Fitting a minibinder to an archaeal Toprim domain protein

A tryptophan sits on one of the target's helices, in a site that also offers a pair of isoleucines and a scattering of lysines. The target is a Toprim domain-containing protein from the TACK group of archaea, and the binder is a helical minibinder of 78 residues. All structures and binding effects here come from computation rather than experiment.

Target sequence: MTQKGSDVPRPFRGGVHPKSKFSRKKVSIIEKIQDLVKALNNEIKDNAMLVVEGPNDAKALEELGVIGKPFLYSHNSDHVTLFNLAKSSSKVIILVDNDKEGWSICKKLIILFNEKSIKYDIWYRKEFFKIGKGQTLHLEDFPSLIRPYL

Starting binder: MTEKERQGKARARLLKEAFDDWDALEGGPIADQQRVVAAYEREMRRPFPSPESKALLLPVIEFLQERLDEAEAAQAAQ

The two are predicted to dock like this:
Amino acid sequence: MTQKGSDVPRPFRGGVHPKSKFSRKKVSIIEKIQDLVKALNNEIKDNAMLVVEGPNDAKALEELGVIGKPFLYSHNSDHVTLFNLAKSSSKVIILVDNDKEGWSICKKLIILFNEKSIKYDIWYRKEFFKIGKGQTLHLEDFPSLIRPYL
Amino acid sequence: MTEKERQGKARARLLKEAFDDWDALEGGPIADQQRVVAAYEREMRRPFPSPESKALLLPVIEFLQERLDEAEAAQAAQ
Repeated sequence: MTQKGSDVPRPFRGGVHPKSKFSRKKVSIIEKIQDLVKALNNEIKDNAMLVVEGPNDAKALEELGVIGKPFLYSHNSDHVTLFNLAKSSSKVIILVDNDKEGWSICKKLIILFNEKSIKYDIWYRKEFFKIGKGQTLHLEDFPSLIRPYL
Repeated sequence: MTEKERQGKARARLLKEAFDDWDALEGGPIADQQRVVAAYEREMRRPFPSPESKALLLPVIEFLQERLDEAEAAQAAQ
């Protein structure tokens, strides 16, 4: 039997190397996030309605530089109110967390908006969590991705 | 019920069905996910009598293709 296990060992987790690196990967992530925030702000200025899960997500987006006040799904999951606001917007941008609860909300809204012919967008959600690449499942954690280590 | 309302309910039904089909395969073999997406793509390629019939499937196809791309990327990263 010749099972090779050399790729199995976990990297050492106790080591921290904060100072040596200002990596090209970290700069690219910051630039990608800044580009997304700029594009998102242009959508909001063009009367897009932004939907997030809760107040911590709204605060994280504000820390990243996103303007306006998003709709807080967890505080106002009355689909009647959400639908009435969505009708008066140019489109709805669904930006909920990349976990099971966020996916459940996303599915409910996609079904509703397709039923009621409301224009919606999940592209920003996809792009934000692509940047996070399994490190970040929650929108509230994104500001820490771009802060340097101390 | 208007034709617009009828088409909206049809889109919602198809999306719910696709979400259920996809969710039933969560954690299973990627080949089953590929097979489900291929089945929906095959329906899109059938000659339909109208553009409205294809438009009902378009959001479903776009959703499933994105989910499959994510699943394949996750498998390739292993």

The binder's first helix lies along the target from K107 to S117, while its third meets the target's tryptophan, W103, and K126. Each trial edits the parent sequence, meaning the best binder so far, and is compared with it.

What does K16→W/F19→E/F63→I do to the binder? Prediction: the variant is expected to be a much weaker binder. In the parent, K16 rests on the target's I111, F19 covers K107, I110 and I111, and F63 meets W103. The variant has no reliable placement on the target. A charged glutamate facing two isoleucines is a plausible cause, though any of the edits could contribute.

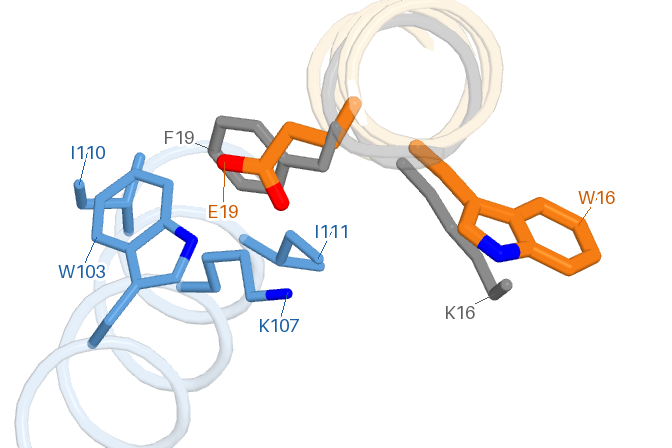
F19→E and K16→W, laid onto the parent's pose near target W103, K107, I110 and I111, with old side chains gray, new ones orange and target residues blue. Throughout, dashed lines are the polar contacts of just the one model drawn; only those that persist from model to model count as bonds in the text.

How does R11→Y/E70→Q fare? Prediction: binding is greatly diminished. On the first helix, R11 lies against the target's N114 and hydrogen bonds to its backbone and to S117, while E70, on the third, only grazes K126. No dependable pose emerges after the edits. Tyrosine lacks arginine's flexible reach and multiple donors, which may matter at this polar edge.

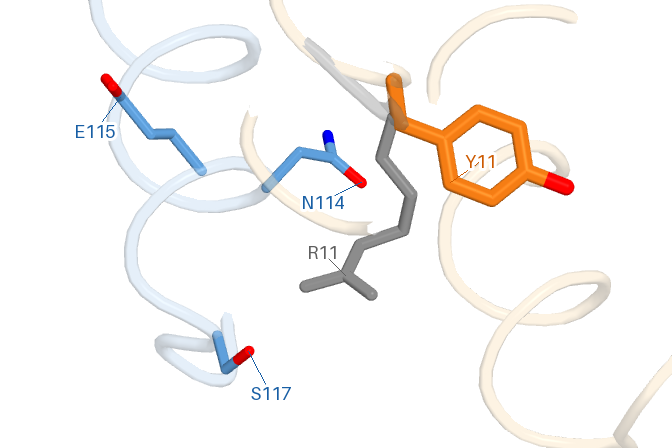
R11→Y beside target N114, E115 and S117.

What about R11→E/L15→I/E70→K? Prediction: this is a far poorer predicted binder, with no settled pose. Glutamate cannot donate the hydrogen bonds that R11 makes, and it brings negative charge near the target's E115. Isoleucine also changes the shape of L15, which touches the target's I110 and N114, and the charge at position 70 is reversed, so the causes cannot be separated.

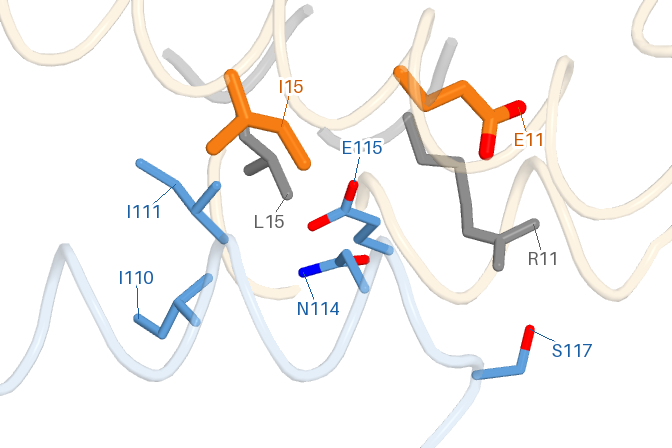
L15→I and R11→E near target I110, I111, N114, E115 and S117.

What comes of K9→L/L57→W? Prediction: the modelled interface improves. The binder's K9 forms a salt bridge with the target's E115, and leucine replaces it with simple packing against the same residue. Exposed salt bridges often contribute little, and leucine suits a helix. Position 57, in the third helix, has no lasting target contact before or after. The contacts do not show which edit helps, and both enter the parent sequence.

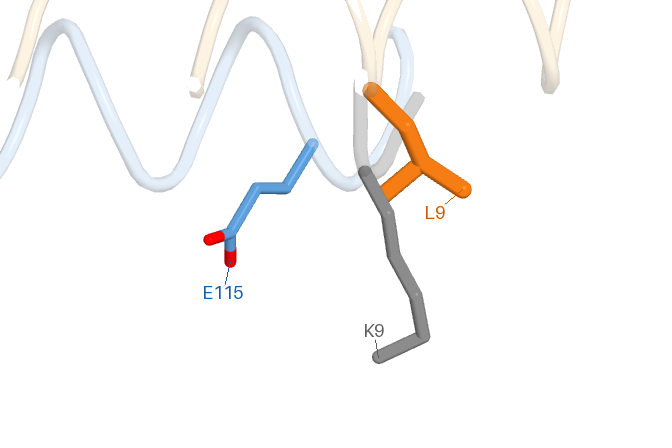
K9→L next to target E115.

How does the binder respond to D23→W/E70→Y? Prediction: it is expected to be a much weaker binder. D23, on the first helix, hydrogen bonds to the target's W103 and forms a salt bridge with K107, while E70 brushes N98 and R125. With both rings in place, the binder's position becomes uncertain. Losing two acids opposite a lysine-rich surface could be responsible, as could the added bulk.

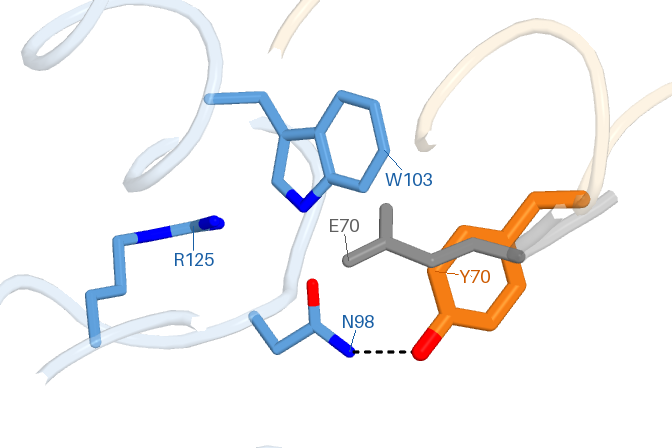
E70→Y near target N98, W103 and R125.

What happens with L15→F/R67→Y? Prediction: the pair is predicted to boost binding. F15 keeps leucine's contacts with the target's I110 and N114 while offering a broader surface. In the third helix, R67 touches W103 but sits close to the target's R125, another positive charge. Y67 removes that pairing and lies against W103 and K107. Either fuller packing or reduced repulsion could explain the gain, and both edits carry forward.

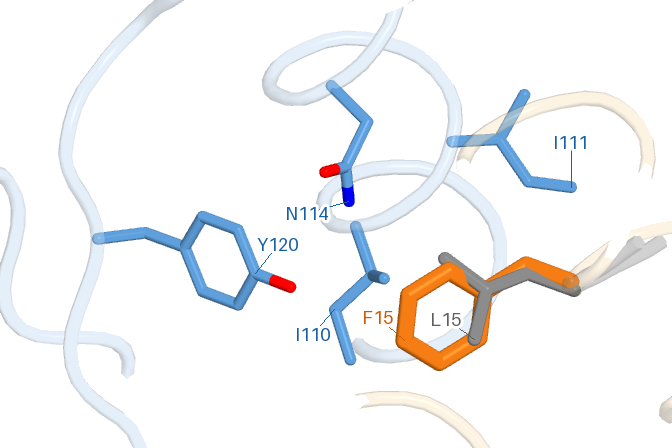
L15→F among target I110, I111, N114 and Y120.

What does Y67→K do on its own? Prediction: the modelled interface deteriorates sharply. The binder's lysine gives up tyrosine's contacts with W103 and K107 and only skims the target's N98. The pose shifts, so that F19 now reaches W103, but the R11 hydrogen bond and the A12 contact with the target's N114 disappear. Even the original arginine lay against W103, so losing that support may matter more than charge alone.

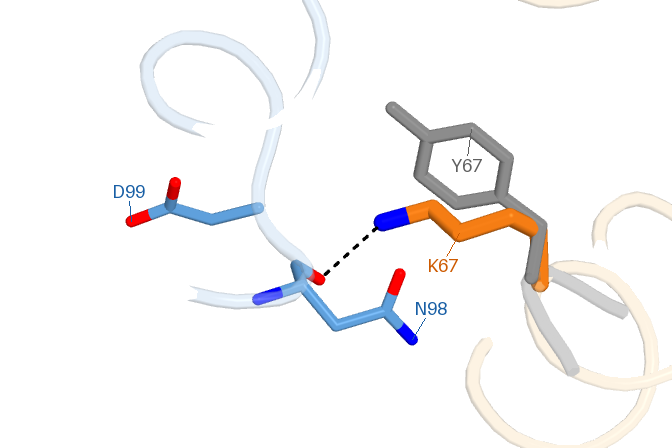
Y67→K near target N98 and D99, with the old binder laid onto the new pose.

How does K4→L/G8→E turn out? Prediction: binding falls steeply, and no trustworthy pose remains. Both positions lie early in the first helix, where K4 lightly touches the target's S117 and G8 lightly touches N114 and E115. Such faint contacts explain little. One possibility is that glycine allows a close approach, whereas glutamate adds bulk and a like charge beside E115.

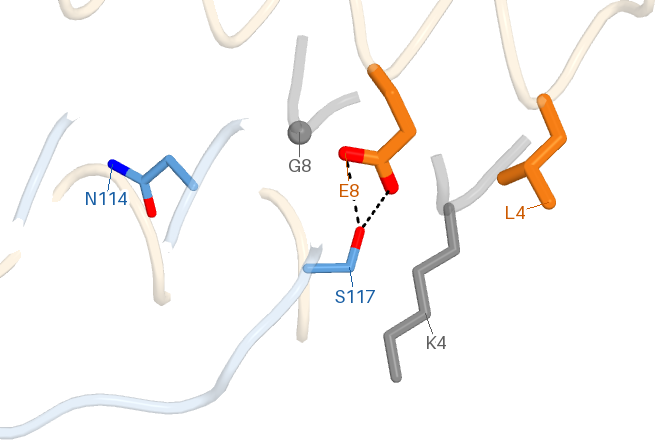
G8→E and K4→L near target N114 and S117.

What is the effect of R11→Q/F15→D? Prediction: the result is a far poorer predicted binder. In the parent, R11 hydrogen bonds to the target's N114, and F15 presses against I110 and N114. The variant cannot be placed with confidence. Aspartate puts a short, charged group where a ring covers nonpolar surface, and glutamine has less reach than arginine, so both edits may be costly.

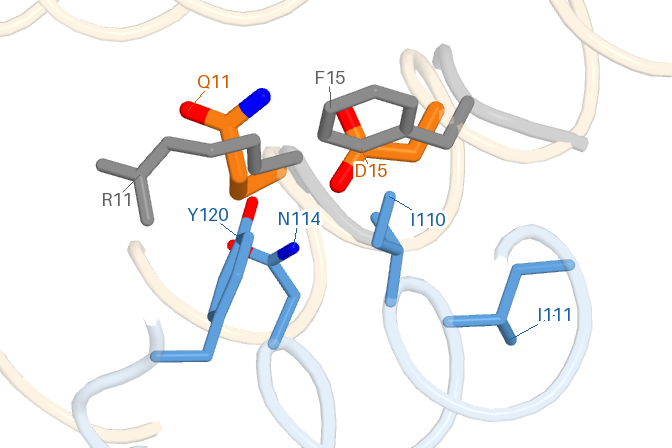
F15→D and R11→Q, laid onto the parent's pose near target I110, I111, N114 and Y120.

What follows from F15→Y/F63→H? Prediction: the variant is expected to be a weaker binder. Y15 keeps the contacts with the target's I110 and N114 and adds a hydrogen bond to Y120. However, the binder's F63 nestles among W103, C106, I110 and I122, and histidine retains only I122. The smaller, more polar ring probably loses more than the new hydrogen bond supplies, although neither edit is tested alone.

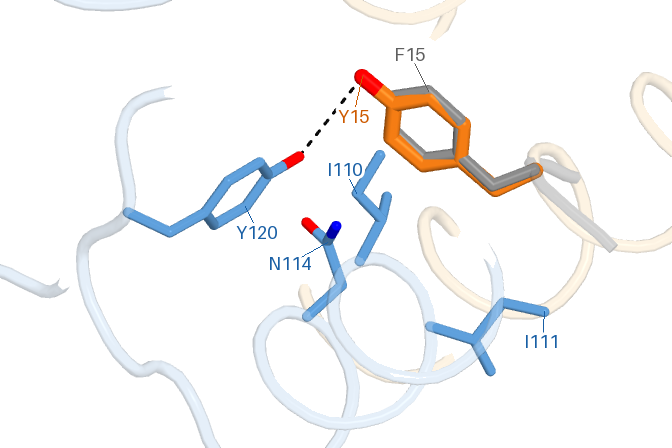
F15→Y near target I110, I111, N114 and Y120, with the old binder laid onto the new pose.

Does W22→L change anything? Prediction: it gives a better predicted binder. Neither side chain at this first-helix position makes consistent contact with the target, so the interface contacts offer no explanation. Leucine may simply fit better among the binder's own helices. The edit joins the parent sequence.

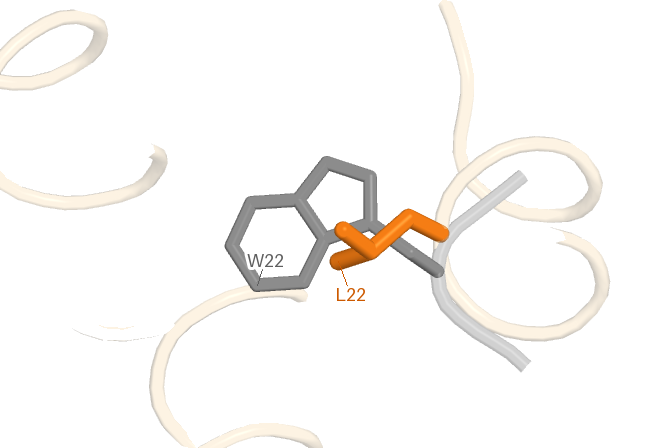
W22→L, with no target residue close enough to be drawn.

Where does L9→Y/F19→Q lead? Prediction: the edits are predicted to diminish binding greatly. The parent's L9 leans on the target's E115 and its F19 spans K107, I110 and I111, but the variant finds no reliable pose. Both polar replacements for F19 have now accompanied large losses, suggesting that the isoleucines need nonpolar cover. Each comes with other edits, so this remains an inference.

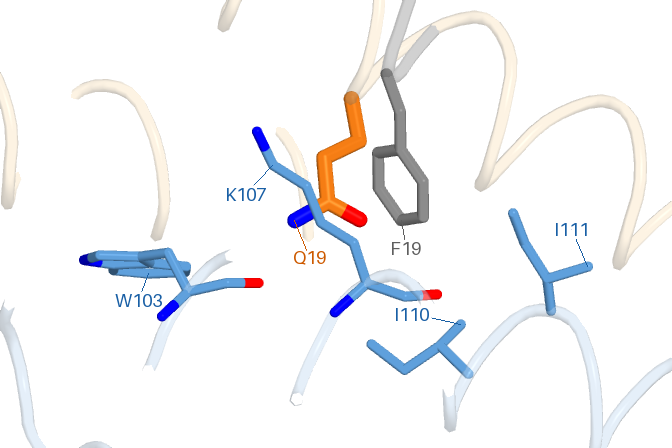
F19→Q, laid onto the parent's pose near target W103, K107, I110 and I111.

What does G8→N/E26→Q/P59→W bring? Prediction: the modelled interface deteriorates badly, leaving the pose unresolved. Asparagine adds a side chain at G8, close to the target's N114 and E115. Glutamine removes the charge that lets E26, in a binder loop, form a salt bridge with the target's K100. P59, in the third helix, has no regular target contact, but tryptophan there could crowd the interface or disturb the fold.

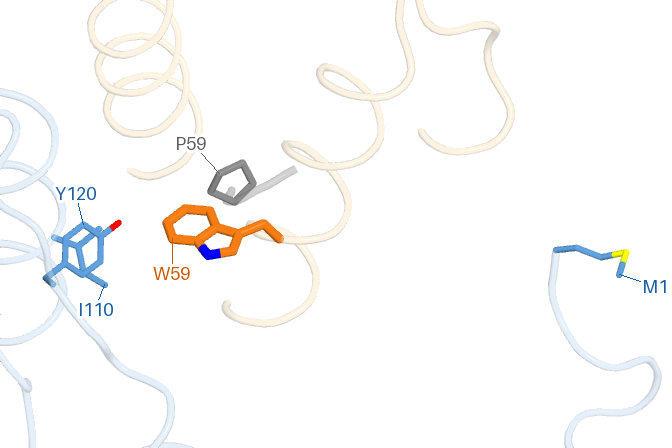
P59→W near target M1, I110 and Y120.

How about K4→E alone? Prediction: modelled binding is essentially unchanged. Glutamate grazes the target's S117 just as lysine does, and elsewhere the binder's F63 loses its contact with I122. Tolerance of a charge reversal suggests that position 4 matters little, which points tentatively to G8→E as the trouble in K4→L/G8→E. The parent keeps K4.

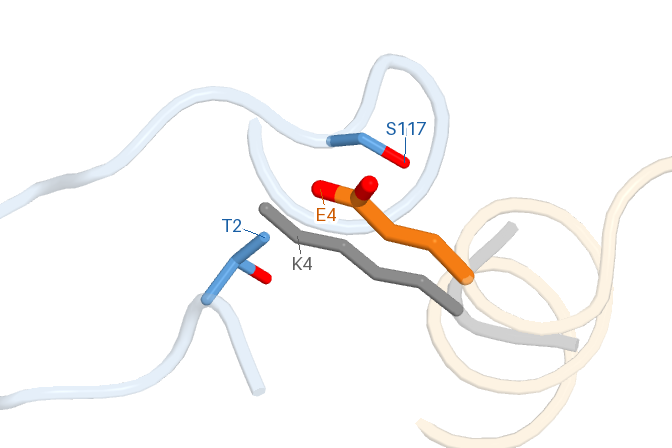
K4→E near target T2 and S117.

What results from L22→M/P49→R/Y67→Q? Prediction: the variant is expected to be a stronger binder. Position 22 and loop position 49 have no sustained target contact before or after. Q67 lies against the target's W103 as tyrosine does, so an aromatic ring is evidently not required there, and the binder's F63 gains a contact with K107. No single edit can take the credit, and all three pass into the parent sequence.

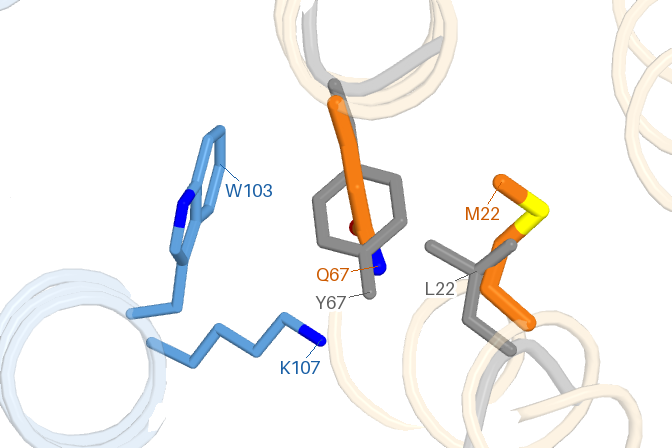
Y67→Q and L22→M, with target W103 and K107.

What difference does A18→L/Q34→K make? Prediction: the modelled interface is about as good as before. The positions, in the first and second helices, stay out of regular contact with the target. Elsewhere, the binder's P59, V60 and F63 pick up contacts with the target's I122, I110 and R125 respectively, while E70 loses a hydrogen bond to N98. These shifts bring no clear benefit, and the parent stays as it is.

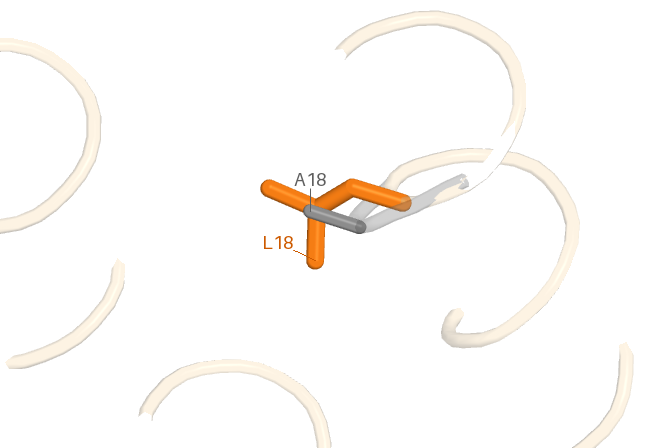
A18→L, with no target residue near enough to be drawn.

The best design overall carries K9→L/L15→F/W22→M/P49→R/L57→W/R67→Q. It is a much better predicted binder than the starting design, with a confidently modelled interface.

Final binder: MTEKERQGLARARLFKEAFDDMDALEGGPIADQQRVVAAYEREMRRPFRSPESKALWLPVIEFLQEQLDEAEAAQAAQ

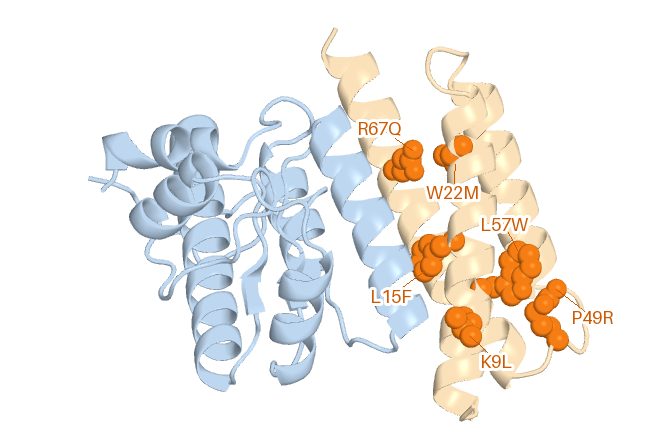
The whole final complex, with the target pale blue, the binder pale orange and the side chains that differ from the start as orange spheres.

For this target, the predictions favor a nonpolar center made of three binder phenylalanines. F15 lies on the target's I110 and N114, F19 on K107, I110 and I111, and F63 among W103, C106, K107, I110 and I122. Beside them, position 67 seems to need a side chain that stays against W103, as the uncharged glutamine and tyrosine do.

Around that center, the predictions favor keeping the binder's R11 to hydrogen bond with N114, acids at 23 and 26 to pair with K107 and K100, and E70 to hydrogen bond with N98. Leucine suits position 9, and glycine is the safer choice at 8. Most of these preferences rest on combined edits, whereas the gain from replacing W22 with leucine, away from direct contact, is seen on its own.

The changes to avoid, according to the predictions, are polar or charged replacements for the central phenylalanines, lysine at 67, and the loss of R11 or of the acids facing the target's lysines.